Shaping an antibody interface against a DUF86 protein

The starting design was an antibody Fv that lay across a mostly helical face of a DUF86 domain-containing protein from Streptosporangiaceae. Every structure and binding effect described here was computed rather than measured. Numbering runs sequentially along each chain.

Target: MTPKSSTRRDELYLSDIVRSARSIATFLKGVEEDQWLRDEQLQSAVQWKIMNIGEAANGLSEAARARRPEIPWREIRGLRNILAHAYFSVDLGAVWRTSRIDVPVMERQALDLLWLINPEVAKQLETDGGSAGG

Starting design: VH: EVKLLESGPGLVAPSESLSITCTISGFSSLINSESWIRQPPGKGLEWLGVIWSSGSTNFNSLFKSRLSITRDNSKSQVFLEMDSLQTDDTAMYYCAKSESLYFINYWGQGTSVTVSS VL: EIVMTQSPKFMSTSIGDRVNITCKATQNINNVLTWYQQKPGQSPQALIFLASKRDTGVPARFTGSGSGTDFTLTINNVKSEDLADYFCLQLGSLPYTFGSGTKLEIK

In silico complex, binder last:
Amino acid sequence: MTPKSSTRRDELYLSDIVRSARSIATFLKGVEEDQWLRDEQLQSAVQWKIMNIGEAANGLSEAARARRPEIPWREIRGLRNILAHAYFSVDLGAVWRTSRIDVPVMERQALDLLWLINPEVAKQLETDGGSAGG
Amino acid sequence: EVKLLESGPGLVAPSESLSITCTISGFSSLINSESWIRQPPGKGLEWLGVIWSSGSTNFNSLFKSRLSITRDNSKSQVFLEMDSLQTDDTAMYYCAKSESLYFINYWGQGTSVTVSS
Amino acid sequence: EIVMTQSPKFMSTSIGDRVNITCKATQNINNVLTWYQQKPGQSPQALIFLASKRDTGVPARFTGSGSGTDFTLTINNVKSEDLADYFCLQLGSLPYTFGSGTKLEIK
């Protein structure tokens, strides 16, 4: 029986979302927007991680996404294409807002869904890094 | 600077349809959405629905059967259509915009709609 | 659909006072809640997003707290310009829903 290879893939994709979101939080710790706008290396690192969140969301099975239909999955999945295609035209202020507003929510949403799919993996991921309290 | 301006009919007869246009300028973001919100006189705010940059929509369940939200990107306009209006649909109608998934931060000035015979 | 219960509906206070306005969600919305101020004759304007983060230009006397289902907007050292209606909006679960609102009057 094979339904589990898709379940294991979903666990990996959700873990990737959580880890990518945490990387962004780490990269931006103590960073103000004016510093962000001047730091091309940081900008590239954050954009890469946001694109990875979009990639991971695209990898999730429909079954996994259907367990949380209230989440705007189509918009999250679209992040990959927006960043990959429009890199030179992207508004760095918009990337900053996405990183500060949306990414922490996506982390919690992915972790909550992981708790539904595999509580042991979710528990391990929380002890490894923890999310913002809430 | 993001600006939103609603344009609507002002007065609508009962059982008729409402059409409101929101014209948007000055925005740039990774994820965009436009919401419609209304406020009956002296009352609170009601979220009606959203259209995402993808073209997907989500609606308040109480209004879902009567609402349509569409977008014309070439004109930077979003449209609210509402059918079968009754007097309790009298309200100020706002369009609002989010430059993220989880924070609606720009509002138009609103357009008043009165449903009266 | 998540119902947001906001209280009080009406509050009359004096300049310099501290006021608390609460919103309670029927389901966990994590921290995805925005507080709005609506001054008479104006559109709503954001004060606090993600439960506790002030929007640009919002005075420090406005603070937000809470997570999960229980949220509080605190206005410290109330000023005359704080006369407004206040609303919460949950964005944690579609469809999005507003609290019923709080009318704040200044004596």

Heavy-chain Leu30 sat in a hydrophobic target patch around Leu79, Ala94, Val95 and Thr98. The heavy-chain CDR-H2 loop met target Pro72, Arg74 and Glu75, while CDR-H3 covered Arg97, Ile101, Asp102 and Val105. The light chain reached target Glu70, Ile101, Arg108 and Asp112. Each variant was compared with the reference, the best design up to that point.

The first swap, light-chain Ser93→Gly, improved the modelled interface. Serine had rested against Glu70 in a target loop, whereas glycine only grazed it. Less contact does not itself explain a gain, though this CDR-L3 position may have benefited from extra room or backbone freedom. The variant became the reference.

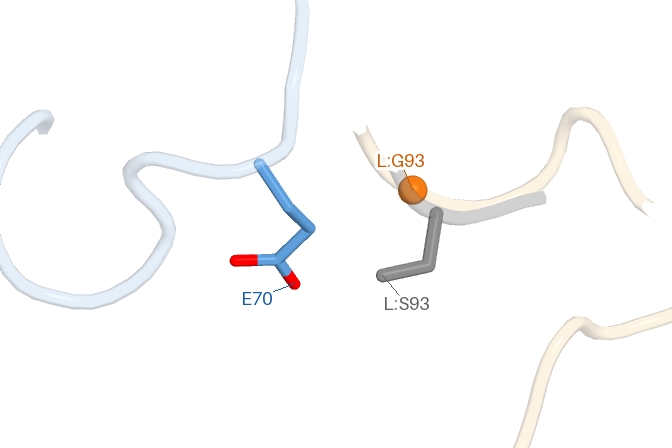
Light-chain Ser93→Gly beside target Glu70, with the old side chain gray, the new one orange and target residues blue. In every panel, a dashed line is a polar contact in that particular model; the text follows the consensus of the predictions, so the two can differ.

Heavy-chain Ile31→Lys with light-chain Gly93→Glu made predicted binding much weaker. The lysine gave up isoleucine's contact with target Leu79, meeting Ile82 and forming a salt bridge with Asp102 instead. The glutamate placed a negative charge beside target Glu70. Either lost hydrophobic packing or repulsion could have contributed, and both swaps were dropped.

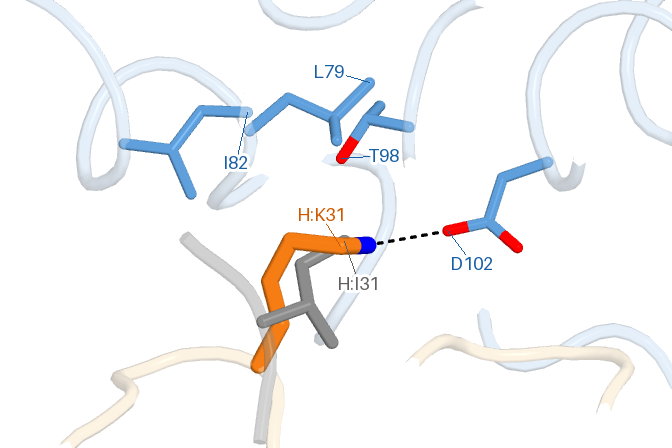
Heavy-chain Ile31→Lys among target Leu79, Ile82, Thr98 and Asp102.

On its own, light-chain Gly93→Glu underperformed badly in silico. The complex could no longer be modelled reliably, so this swap sufficed for a large loss. Repulsion from target Glu70, suggested by the previous variant, was a plausible cause. Glycine stayed.

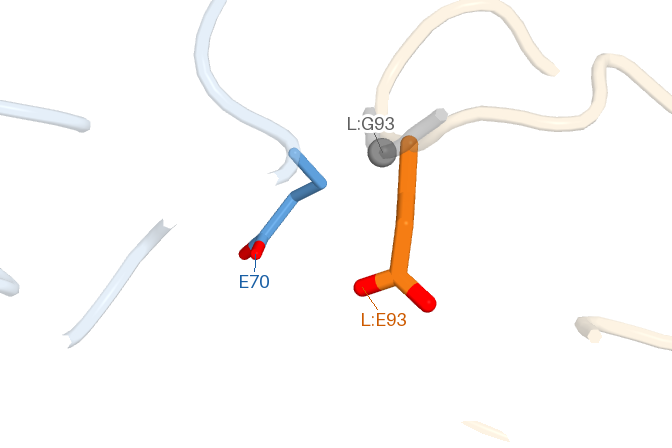
Light-chain Gly93→Glu and target Glu70.

With heavy-chain Ser53→Asp, Ser54→His and Leu101→Pro, the modelled interface deteriorated sharply, and the binder's placement became uncertain. In the reference, both serines lay by target Glu75, and the leucine's backbone hydrogen-bonded to Asp102. Aspartate might repel that glutamate, and proline has no amide hydrogen to donate, but the effects could not be separated. None was kept.

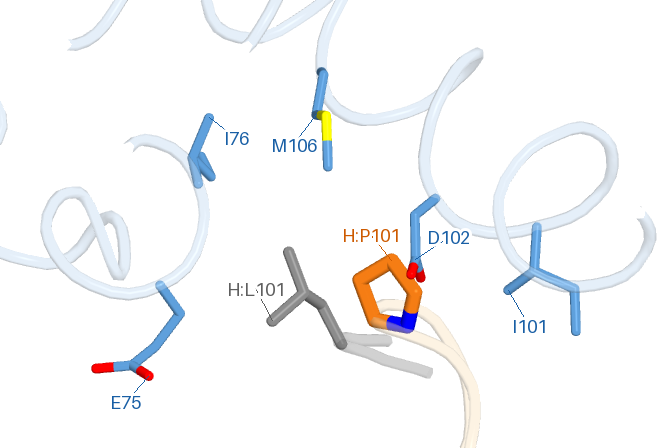
Heavy-chain Leu101→Pro, laid onto the earlier pose, with target Glu75, Ile101, Asp102 and Met106.

Predicted binding was far weaker after heavy-chain Ser56→Arg, which was discarded. The reference serine touched target Arg74 and hydrogen-bonded to Glu75. Arginine found no lasting partner, the binder shifted, and heavy-chain Ser54 also lost its bond to Glu75. A long, positive side chain probably fitted poorly beside target Arg74, despite the acid nearby.

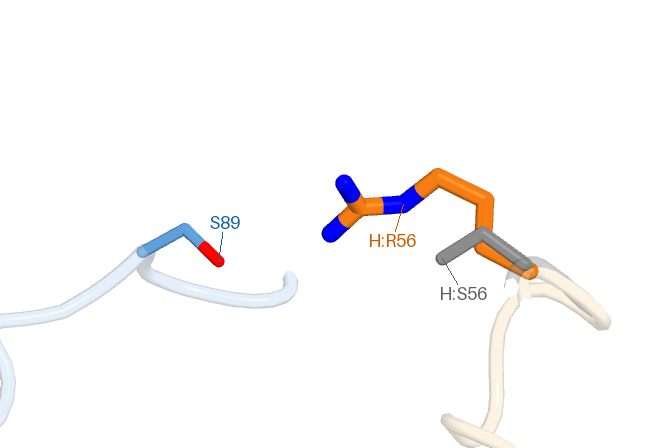
Heavy-chain Ser56→Arg and target Ser89, with the old binder laid onto the new pose.

Pairing heavy-chain Ser54→Gln with light-chain Phe49→Val gave a variant that greatly underperformed in silico. Glutamine brushed several target residues without reproducing serine's hydrogen bond to Glu75. Valine, in the framework, seemed too short to hold target Ile101 as the aromatic ring had. With both interactions gone, neither swap could be singled out, and the reference stood.

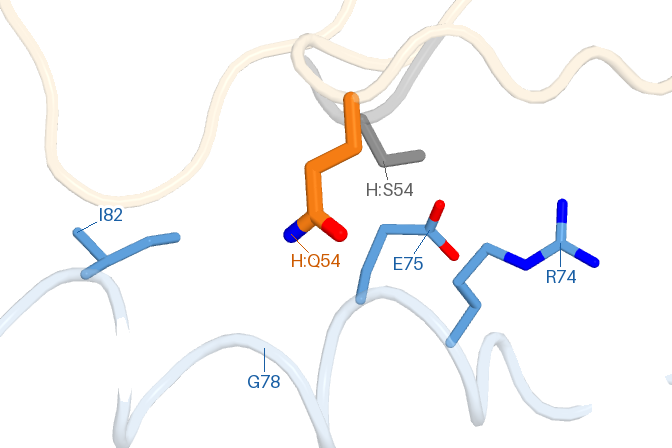
Heavy-chain Ser54→Gln near target Arg74, Glu75, Gly78 and Ile82.

Heavy-chain Tyr102→Arg and light-chain Leu50→Gln together caused a steep deterioration of the modelled interface. Tyrosine had spanned target Pro72, Asp102, Val105 and Gln109, and leucine had lain against Ile101. No dependable arrangement emerged for the variant, which was set aside. Charged and polar groups may have suited this partly hydrophobic surface poorly.

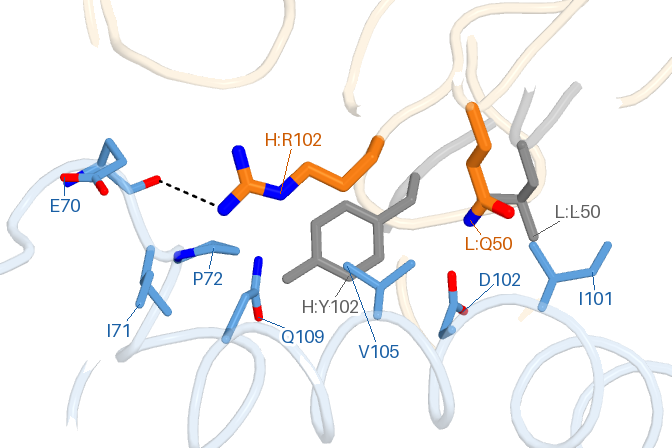
Heavy-chain Tyr102→Arg and light-chain Leu50→Gln with target Pro72, Ile101, Asp102, Val105 and Gln109.

Light-chain Asn30→Lys plus Leu50→Phe also left predicted binding much weaker, with the docking unresolved. Asparagine had leaned on target Arg108 and hydrogen-bonded to Asp112. Lysine might have been repelled by that arginine, or phenylalanine might have crowded target Ile101. Neither was carried forward.

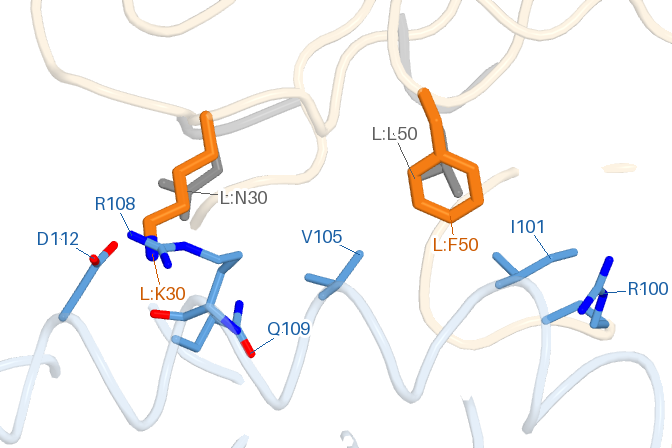
Light-chain Asn30→Lys and Leu50→Phe, laid onto the earlier pose, with target Ile101, Val105, Arg108 and Asp112.

The variant carrying heavy-chain Glu99→Tyr, heavy-chain Phe103→Ile and light-chain Gly93→His underperformed by a wide margin in silico. Tyrosine still touched target Arg97 but could not form the salt bridge, isoleucine stayed against Ile101, and histidine gained a hydrogen bond to Glu70. Elsewhere, heavy-chain Trp52 left target Pro72, and heavy-chain Tyr102 lost its backbone bond to Asp102. The wider disturbance may have outweighed the new bond, and the set was rejected.

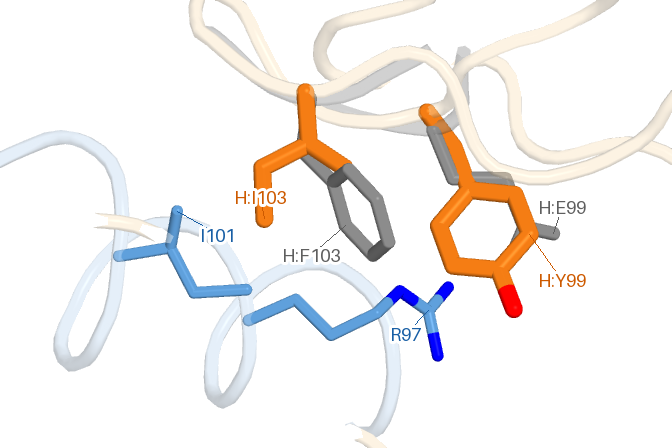
Heavy-chain Glu99→Tyr and Phe103→Ile beside target Arg97 and Ile101.

After the single swap light-chain Asn31→Met, the modelled interface deteriorated severely, leaving no trustworthy binding position. Asparagine had only skimmed target Val105, so its contacts did not explain the loss. It may have helped to shape CDR-L1, and it was retained.

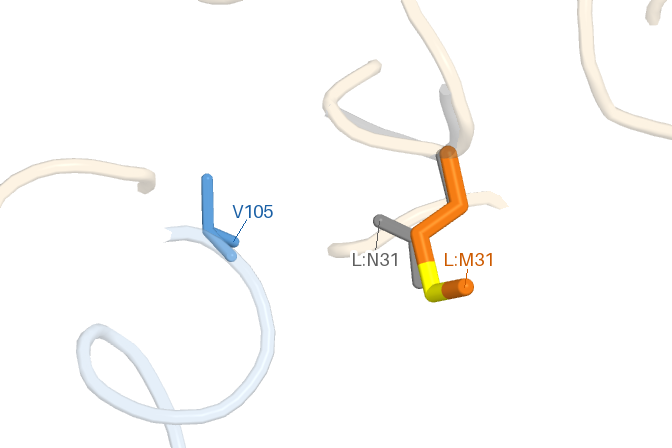
Light-chain Asn31→Met, laid onto the earlier pose, near target Val105.

Combining heavy-chain Ser54→Gly, heavy-chain Tyr102→Ala and light-chain Lys53→Arg made predicted binding stronger. In place of serine's side-chain bond, the glycine backbone hydrogen-bonded to target Arg74 and Glu75, and the backbones of heavy-chain Gly55 and Ser56 also engaged Glu75. Glycine may have let the loop settle closer. Arginine bonded to the backbone of target Arg100, which lysine had hardly reached, and heavy-chain Ile31 gained contact with target Ile76.

Alanine surrendered the tyrosine's broad contacts, and the salt bridge from heavy-chain Glu99 to target Arg97 disappeared, so neither was essential in this setting. No single swap could be credited, and all three entered the reference.

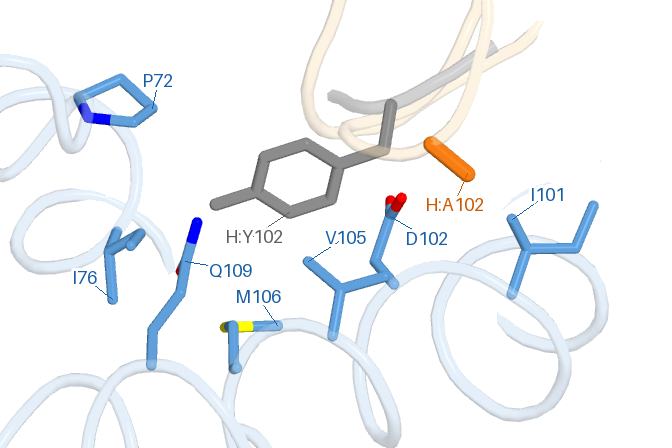
Heavy-chain Tyr102→Ala with target Pro72, Ile101, Asp102, Val105 and Gln109.

Heavy-chain Leu30→Ala, heavy-chain Ser100→Ile and light-chain Gly92→Arg produced far weaker predicted binding. Alanine touched target Ile82 but vacated the patch that leucine had filled. Isoleucine added contact with target Ile101 and Asp102, while arginine formed a salt bridge with Asp112 but came close to positive Arg68. The light-chain bond to target Arg100 was also lost. The emptied patch was a likely contributor, though not isolated, and the variant was dropped.

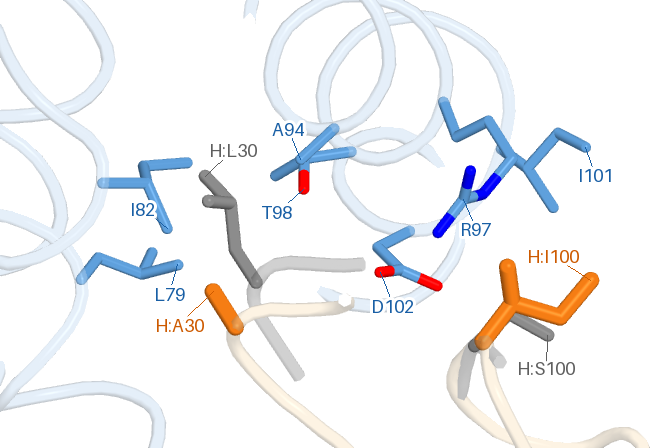
Heavy-chain Leu30→Ala and Ser100→Ile among target Leu79, Ile82, Ala94, Thr98, Ile101 and Asp102.

Heavy-chain Ser53→Asn with Glu99→Gln outperformed the reference in silico. Asparagine, like serine, made only slight contact with target Glu75, and glutamine traded a faint contact with Arg97 for one with Asp102. The contacts offered no clear explanation, although removing an unpaired negative charge near that aspartate may have helped. Both swaps were carried forward.

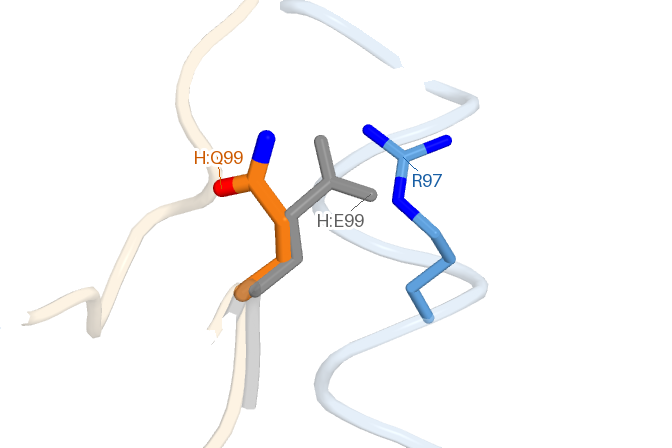
Heavy-chain Glu99→Gln and target Arg97.

With heavy-chain Asn53→Ala, light-chain Arg53→Val and light-chain Gly92→Lys, the modelled interface deteriorated. Alanine remained marginal to target Glu75, valine lost the bond to the Arg100 backbone, and lysine brought a positive charge near Arg68. Either light-chain swap could plausibly have contributed, and the reference was unchanged.

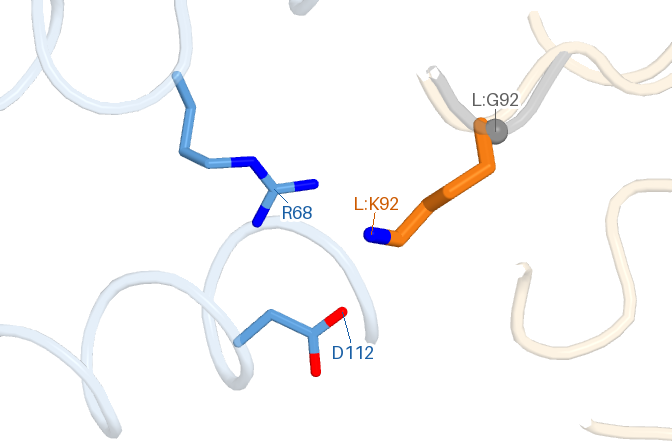
Light-chain Gly92→Lys with target Arg68 and Asp112.

The best design overall therefore carried heavy-chain Ser53→Asn, Ser54→Gly, Glu99→Gln and Tyr102→Ala, with light-chain Lys53→Arg and Ser93→Gly. Its interface was modelled confidently, and it far outperformed the starting design in silico.

Final design: VH: EVKLLESGPGLVAPSESLSITCTISGFSSLINSESWIRQPPGKGLEWLGVIWNGGSTNFNSLFKSRLSITRDNSKSQVFLEMDSLQTDDTAMYYCAKSQSLAFINYWGQGTSVTVSS VL: EIVMTQSPKFMSTSIGDRVNITCKATQNINNVLTWYQQKPGQSPQALIFLASRRDTGVPARFTGSGSGTDFTLTINNVKSEDLADYFCLQLGGLPYTFGSGTKLEIK

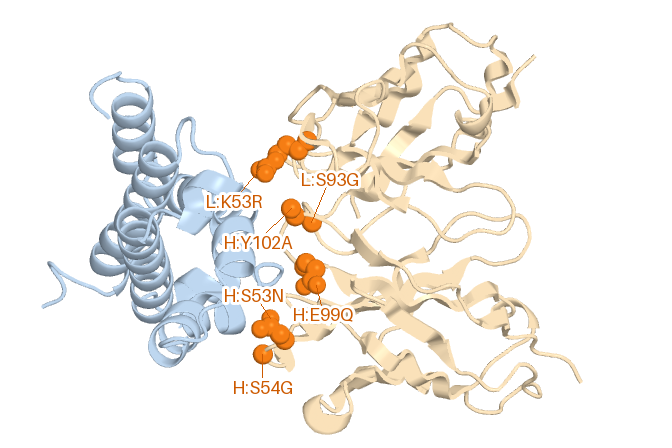
The final complex, with the target pale blue, the binder pale orange and side chains that differ from the start as orange spheres.

Against this target, the predictions favored hydrophobic anchors surrounded by compact polar contacts. Heavy-chain Leu30 and Ile31 covered the patch around target Leu79, heavy-chain Trp52 and Leu101 met Pro72, and light-chain Phe49 and Leu50 covered Ile101 and Val105. Small residues at heavy-chain positions 54 to 56 offered backbone hydrogen bonds to target Glu75, and heavy-chain Leu101 did the same for Asp102. The favored light chain kept asparagines at 30 and 31, an arginine at 53 reaching the target's Arg100 backbone, and glycines at 92 and 93.

The predictions disfavored an acid beside target Glu70, arginine at heavy-chain 56 and methionine at light-chain 31. Combined swaps argued more tentatively against shrinking the hydrophobic anchors, enlarging heavy-chain 54 or placing positive charge near target Arg68. A new salt bridge was not enough to offset losses elsewhere.